A tryptophan with charged neighbours on both sides is the most distinctive feature of this site, a patch of helices on a sensor of ECF-type sigma factor from Bacteroidota. The sequence used may be one domain of the protein. Every structure and every binding effect described here is computed; none has been measured.

Target sequence: MKKISSISIILFLFCLTIQAQTDKHEKIKALKIAFITQELNLSSADAEKFWPVYNNFEQRKHDLKRKEWDEIKNKMEHVDTMNNEDAKSLLEKMEFYRNEENRLETELIKKLGEQLQPNQIIKLKKAEHDFRTQMLKKYRGEKK

The binder is a 72-residue minibinder made of three helices. The first design is this one.

Starting sequence: DDLEDDLYFIKYLLEQSDFPSYFYFFINRLMKMYKKVNNNGEEKEKVKEEIEEMLDELVDQMEQDFEQYDEQ

Predicted complex (target, then binder):
């Protein structure tokens, strides 16, 4: 008698439950990974080198956006009464974060250039744009 | 809750996409408003309708951002 024991069924159901709860934000990430993988047509070896670099920079970009929000949000609520010294400081912070985003993008492109051809990097940029467009169309179609 | 699902979908999309930072600021603000309403707000339905309208406007602006791709 082969026992798919109660323990095995419970572990399987538990794994499905964990997958379902993380699905809300892992689903979009998985769709992006699949979309970019298809658009770039990377070999397994190239994908093993690409994704650690790409994911690291995506995390750093998100962290930078979070820091910018934390430093700027409260000051933007008081724009109408802000004096010129505070406005100058805020403009300098906004410029700093804009420059840091540009540096991250330049660094990513340079790092990817060590393993990808320029036309593959352009395909990545197009894939990123096409992914966001496709997801927005899906959102609007499902909302109706 | 349909509104909650919509808010998370747009937030996750913004986290996985190359949209300008102010979209991320906007969705985080909407998420804060939603959490306050869900914690027993007296004007729950009116505030939820405001959040839905603001989310719809956010998505409209995200769709308009398509043209910035051509301006790089």

The tryptophan is the target's W69, and the binder's F25, on helix 2, lies against it. Around it the target surface is rich in positive charge: K24, K61, K65, R132 and R140 all lie within the site. A greasier strip runs through I28, M135, L136 and Y139. The binder's helix 1 covers much of that strip with F9, I10 and L13, while D56, D60 and E63 on helix 3 form salt bridges with R140. The loop after helix 1 places F19 against R132. Each design below is compared with the running best, meaning the best design found up to that point.

The first mutation is F66L, on helix 3. F66 rests against the target's T133 and L136. The new design ranks better in the predictions and becomes the running best. L66 touches R132 and T133, and its backbone hydrogen-bonds to H129. A likely reason is size: the smaller leucine may fit this spot more easily than the phenylalanine ring.

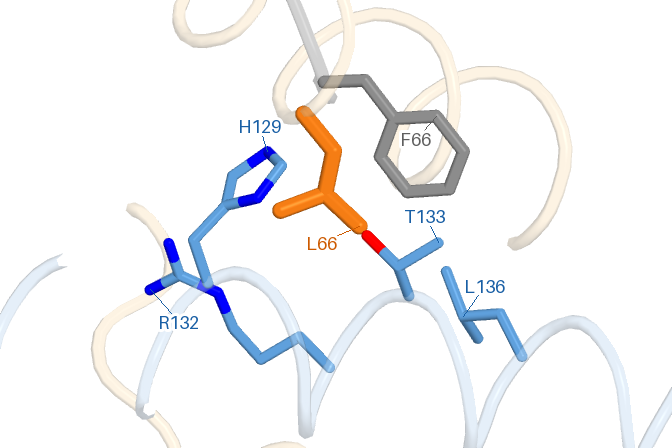
F66L on the binder, old side chain gray and new one orange, with the target's H129, R132, T133 and L136 in blue. The close-ups each come from a single predicted structure, whose polar contacts are dashed; the discussion ignores those that don't recur across predictions.

Next comes N28M, on helix 2, where N28 already sits against the target's W69. This design is expected to be a stronger binder, and the mutation is kept. M28 still lies on W69, F25 now also reaches K73, and L66 regains L136. Methionine is apolar where asparagine is polar, which probably suits the face of a tryptophan better.

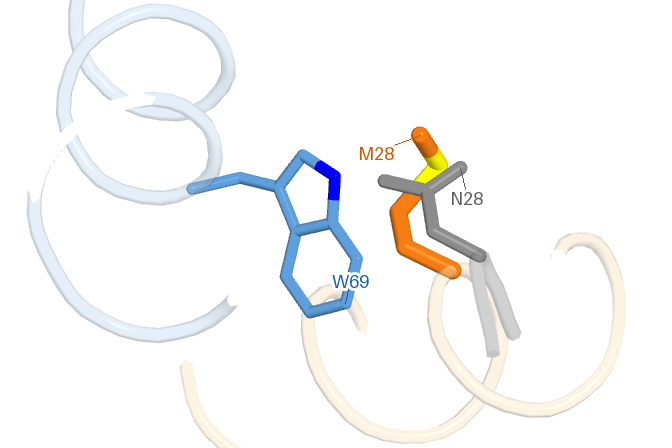
N28M on the binder, beside the target's W69.

L13F changes a helix 1 residue that touches M135 and L136 on the target. The result is a tie with the running best, so L13 stays. F13 keeps both contacts and adds F131 and R132, while Q16 picks up side-chain hydrogen bonds to the backbone of H25 and K29. L66, however, loses L136. Gains and losses may simply cancel.

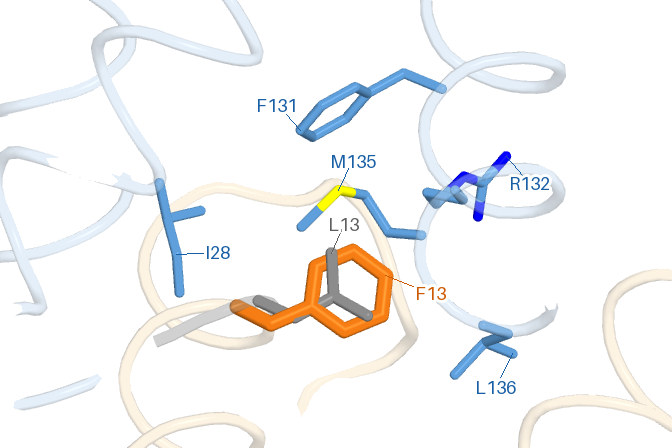
L13F on the binder, with the target's I28, F131, R132, M135 and L136.

L66K returns to helix 3 and the leucine that now contacts H129, R132, T133 and L136. With lysine there, the design is a poorer predicted binder, and L66 is retained. The backbone hydrogen bond to H129 survives, but K66 touches nothing else. Lysine brings a positive charge close to the target's R132 and gives up the apolar contact with L136, either of which could account for the drop.

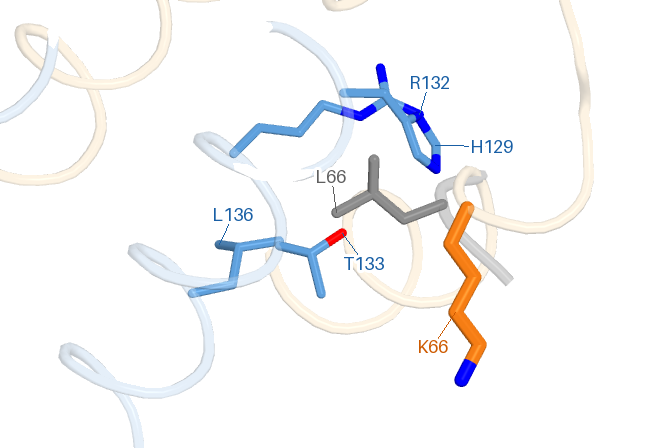
L66K on the binder, with the target's H129, R132, T133 and L136.

D56N, also on helix 3, removes the negative charge that pairs D56 with R140. The predicted ranking hardly moves, and the running best keeps D56. N56 has almost no contact with R140, and L66 loses L136 as well. The likely reason the loss is tolerated is that D60 and E63 remain as acidic partners for the same arginine.

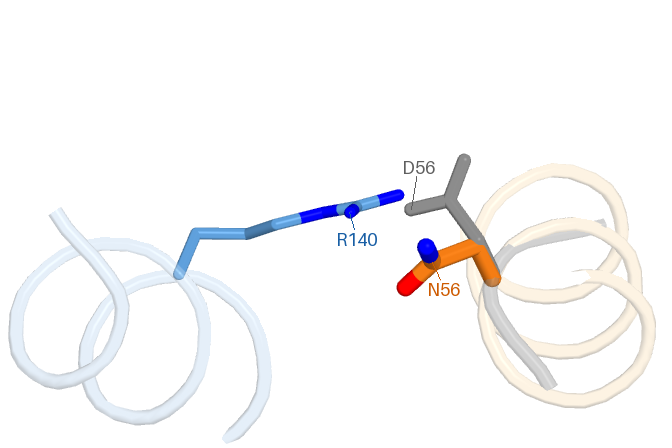
D56N on the binder, facing the target's R140.

Q16V falls near the end of helix 1. Q16 hydrogen-bonds to H25 with its side chain, lies against I28 and K29, and hydrogen-bonds to K32 through its backbone. The design with valine ranks better in the computation and becomes the running best. V16 contacts H25 and keeps the backbone bond to K32, and E15 now hydrogen-bonds to H25. Elsewhere, R29 loses its salt bridge with E77 and L66 its contact with L136. Perhaps the short apolar valine suits this close-packed spot better than a longer polar side chain.

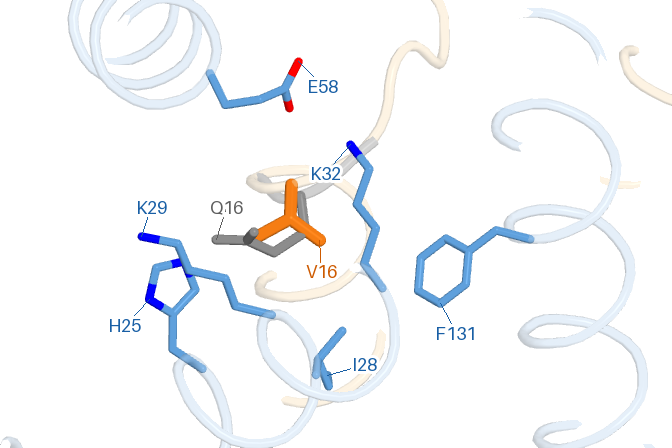
Q16V on the binder, with the target's H25, I28, K29, K32, E58 and F131.

F19Y adds a hydroxyl to the loop phenylalanine, which rests on R132 and L136. This one is expected to be a weaker binder, so F19 remains. Y19 still meets R132 but no longer L136. V16 gains K32, and D18 moves out of the reach of E128, whose like charge it had been facing, yet neither change rescues the design. The added polar group probably fits poorly beside a leucine.

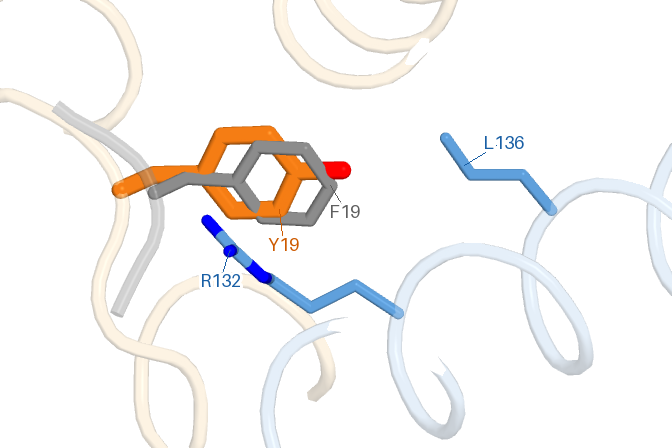
F19Y on the binder, with the target's R132 and L136.

Two mutations arrive together in the next design: Y12A on helix 1 and D56E on helix 3. Y12 lies over K24, H25 and I28; D56 holds its salt bridge with R140. The pair is a better predicted binder and is carried forward whole. A12 touches the same three residues despite its small size, and E56 keeps the salt bridge. Y8 now reaches K24 and V16 reaches K29, though D5 loses its salt bridge with K24. Removing the bulky ring may let its neighbours settle closer, but the two mutations are never separated, so neither can claim the gain.

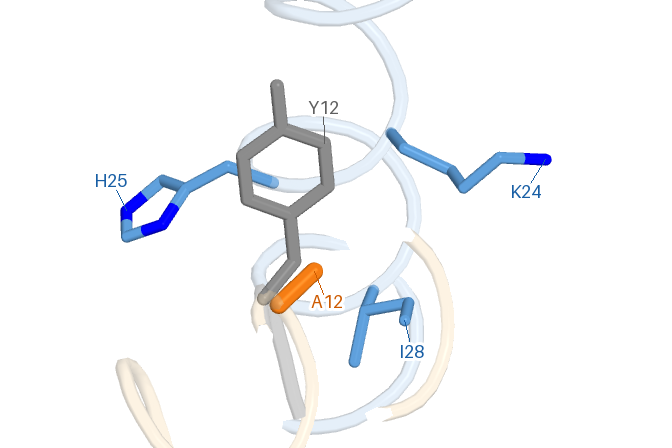
Y12A on the binder, with the target's K24, H25 and I28.

Another pair follows, E15K on helix 1 and Y24E on helix 2. E15 hydrogen-bonds to H25 and touches H62, while Y24 lies along K65. Together they make the design rank far worse in the predictions, and both are dropped. K15 still touches the two histidines without the hydrogen bond, E24 all but leaves K65, and L14 loses its backbone hydrogen bond to K65. F19 and S21 gain hydrogen bonds, to K65 and E68. Charge is a plausible culprit, since K15 places a positive group in an already positive neighbourhood, but this design alone cannot separate the two mutations.

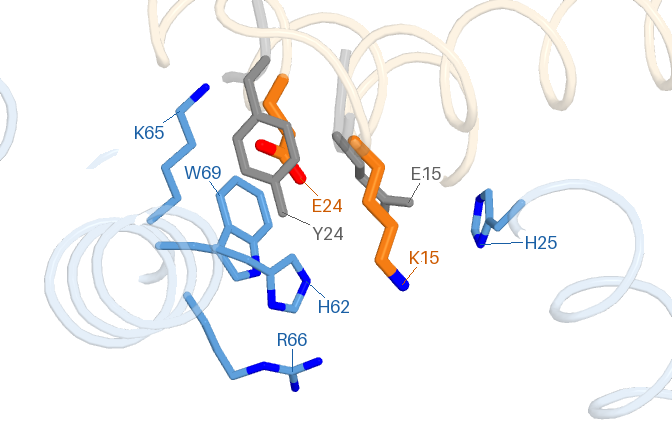
E15K and Y24E on the binder, with the target's H25, H62, K65, R66 and W69.

Y69W swaps one aromatic residue for a larger one near the end of helix 3, where Y69 rests on H129. There is no real change in predicted binding, and Y69 stays. W69 of the binder, not to be confused with the target's own, spreads onto K125 and K126 as well as H129. Meanwhile S21 and D70 lose their hydrogen bonds to E101 and H129, which may offset the extra surface.

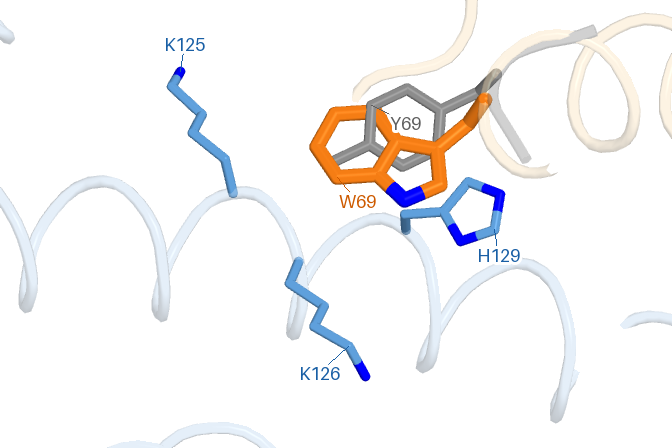
Y69W on the binder, with the target's K125, K126 and H129.

D70E lengthens the neighbouring acid, whose partner is H129 through a hydrogen bond. The design comes out level with the running best, which is left as it is. E70 touches H129 but no longer hydrogen-bonds to it. Both side chains are acidic, so the chemistry offered to the histidine is much the same.

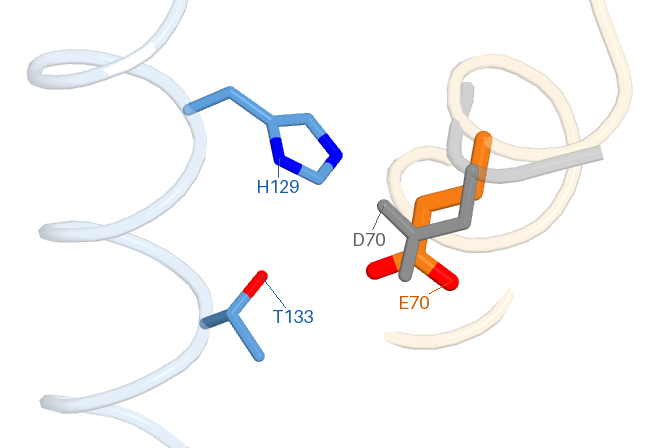
D70E on the binder, with the target's H129 and T133.

S17Q enlarges a small loop residue that sits against R132. The longer side chain gives a poorer predicted binder, and S17 is kept. Q17 actually touches more of the target, adding K32 and F131 to R132, and V16 gains K32. The contacts therefore do not explain the loss.

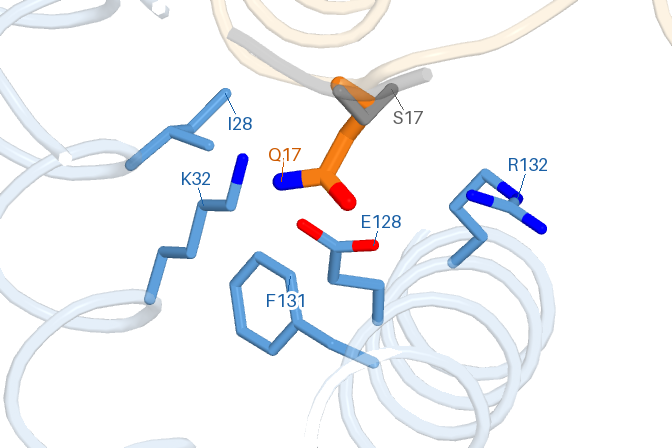
S17Q on the binder, with the target's I28, K32, E128, F131 and R132.

S17T tries a gentler change at the same position, again starting from a serine in contact with R132. This time the design ranks about even with the running best, and the serine stays. T17 adds F131 and a backbone hydrogen bond to K65. Threonine is only slightly larger than serine and keeps the hydroxyl, which may be why little changes.

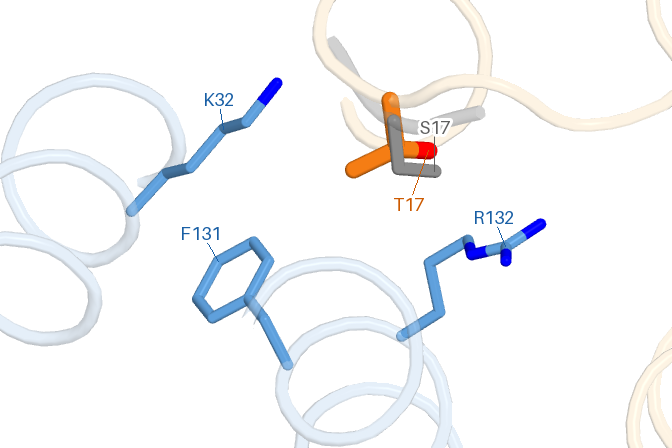
S17T on the binder, with the target's K32, F131 and R132.

E15K appears again, now joined by E63S on helix 3. E15 has the same hydrogen bond to H25 and contact with H62, while E63 touches L136 and pairs with R140. The double mutant is expected to be a far weaker binder and is set aside. K15 touches both histidines without hydrogen-bonding, and S63 nearly loses L136 and R140. L14 again gives up its backbone bond to K65, V16 loses K29, and Y24 gains H62. Both mutations remove negative charge facing a positive surface, a likely reason for the fall, though their shares remain unknown.

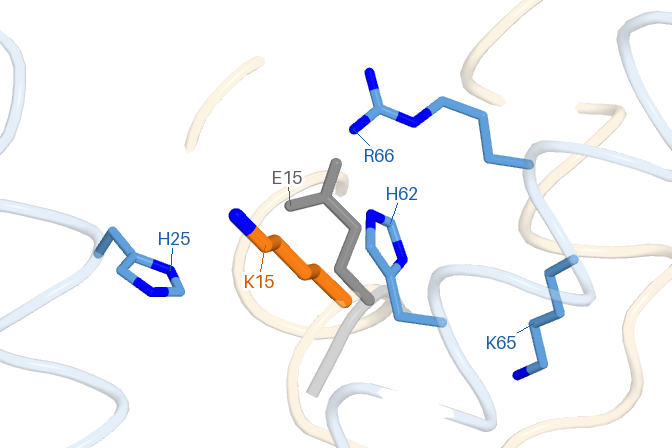
E15K on the binder, with the target's H25, H62, K65 and R66.

L66Y puts an aromatic ring back at position 66, in place of the leucine that touches H129, R132 and T133 and hydrogen-bonds to H129 through its backbone. The design ranks worse in the predictions, and L66 holds its place. Y66 keeps H129 and T133 but loses R132 and the backbone bond, and A12 drops H25. The tyrosine is probably too bulky here.

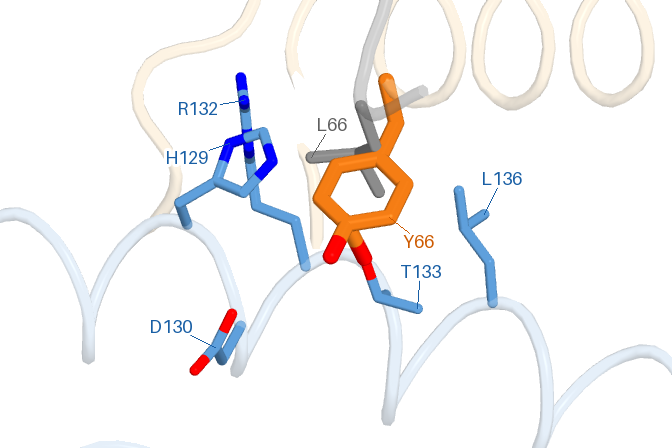
L66Y on the binder, with the target's H129, D130, R132, T133 and L136.

K35Y lies further along helix 2, where K35 has no steady contact with the target. Predicted binding is essentially unchanged, and K35 stays. Y35 finds no steady contact either, so a neutral result is unsurprising.

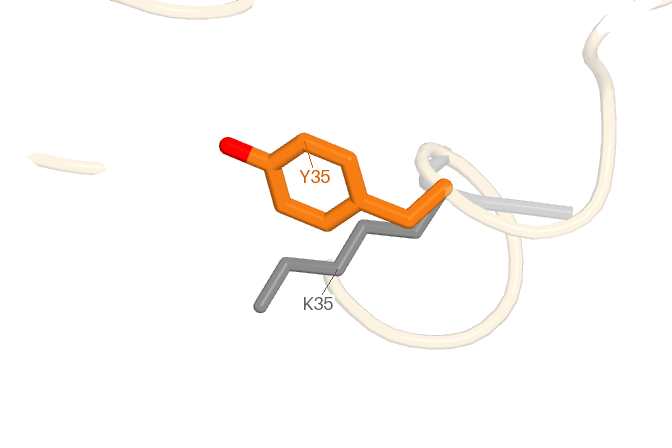
K35Y on the binder, with no target residue close enough to be drawn.

E15D and K32E are tried together. E15 has its contacts with H25 and H62, and K32, on helix 2, forms a salt bridge with E77. The design matches the running best without passing it, so neither mutation is adopted. D15 hydrogen-bonds to both histidines. E32 moves its salt bridge to K73 and touches W69, but sits near the like charge of E77. S17 gains a backbone hydrogen bond to K65, and V16 trades H25 for K32. Keeping an acid at 15 and finding a new partner at 32 may balance the books.

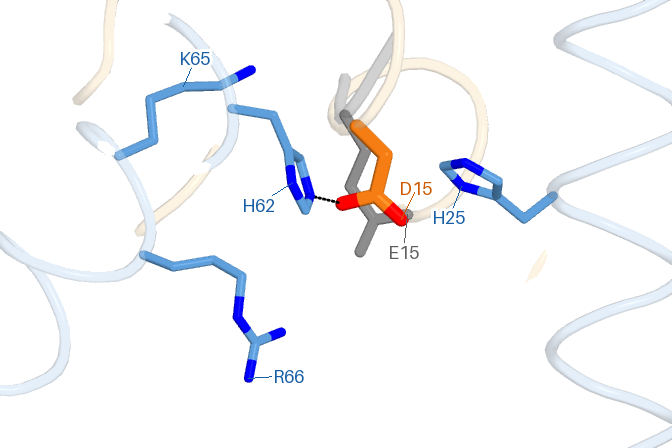
E15D on the binder, with the target's H25, H62, K65 and R66.

The best design overall is therefore the one that carries F66L, N28M, Q16V, Y12A and D56E. It ranks far better than the starting design in the predictions.

Final sequence: DDLEDDLYFIKALLEVSDFPSYFYFFIMRLMKMYKKVNNNGEEKEKVKEEIEEMLEELVDQMEQDLEQYDEQ

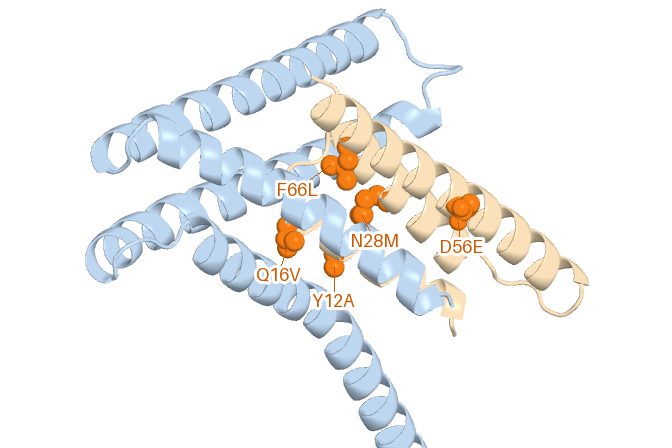
The whole complex, target pale blue and binder pale orange, with the side chains that differ from the start shown as orange spheres.

The predictions favor a binder that meets this target with apolar side chains along the greasy strip and acids around it. F9, I10 and L13 cover I28, M135, L136 and Y139, and phenylalanine serves about as well as leucine at 13. F25 and M28 cover W69. Position 66 wants leucine: phenylalanine, tyrosine and lysine all rank lower there. Position 19 prefers phenylalanine to tyrosine, and 16 prefers valine to glutamine. Position 17 accepts serine or threonine but not the longer glutamine. Alanine at 12 is compatible with the best design, though its own effect is unproven.

R140 calls for acids from helix 3, at 56, 60 and 63. The group appears to have some slack, since asparagine at 56 costs little. Position 15 seems to want an acid facing H25 and H62; lysine there is best avoided, with the caveat that both large losses also involved a second mutation. At 69 and 70, an aromatic residue and an acid suit H129, and their exact size matters little. More contacts do not guarantee a better prediction, as glutamine at 17 shows.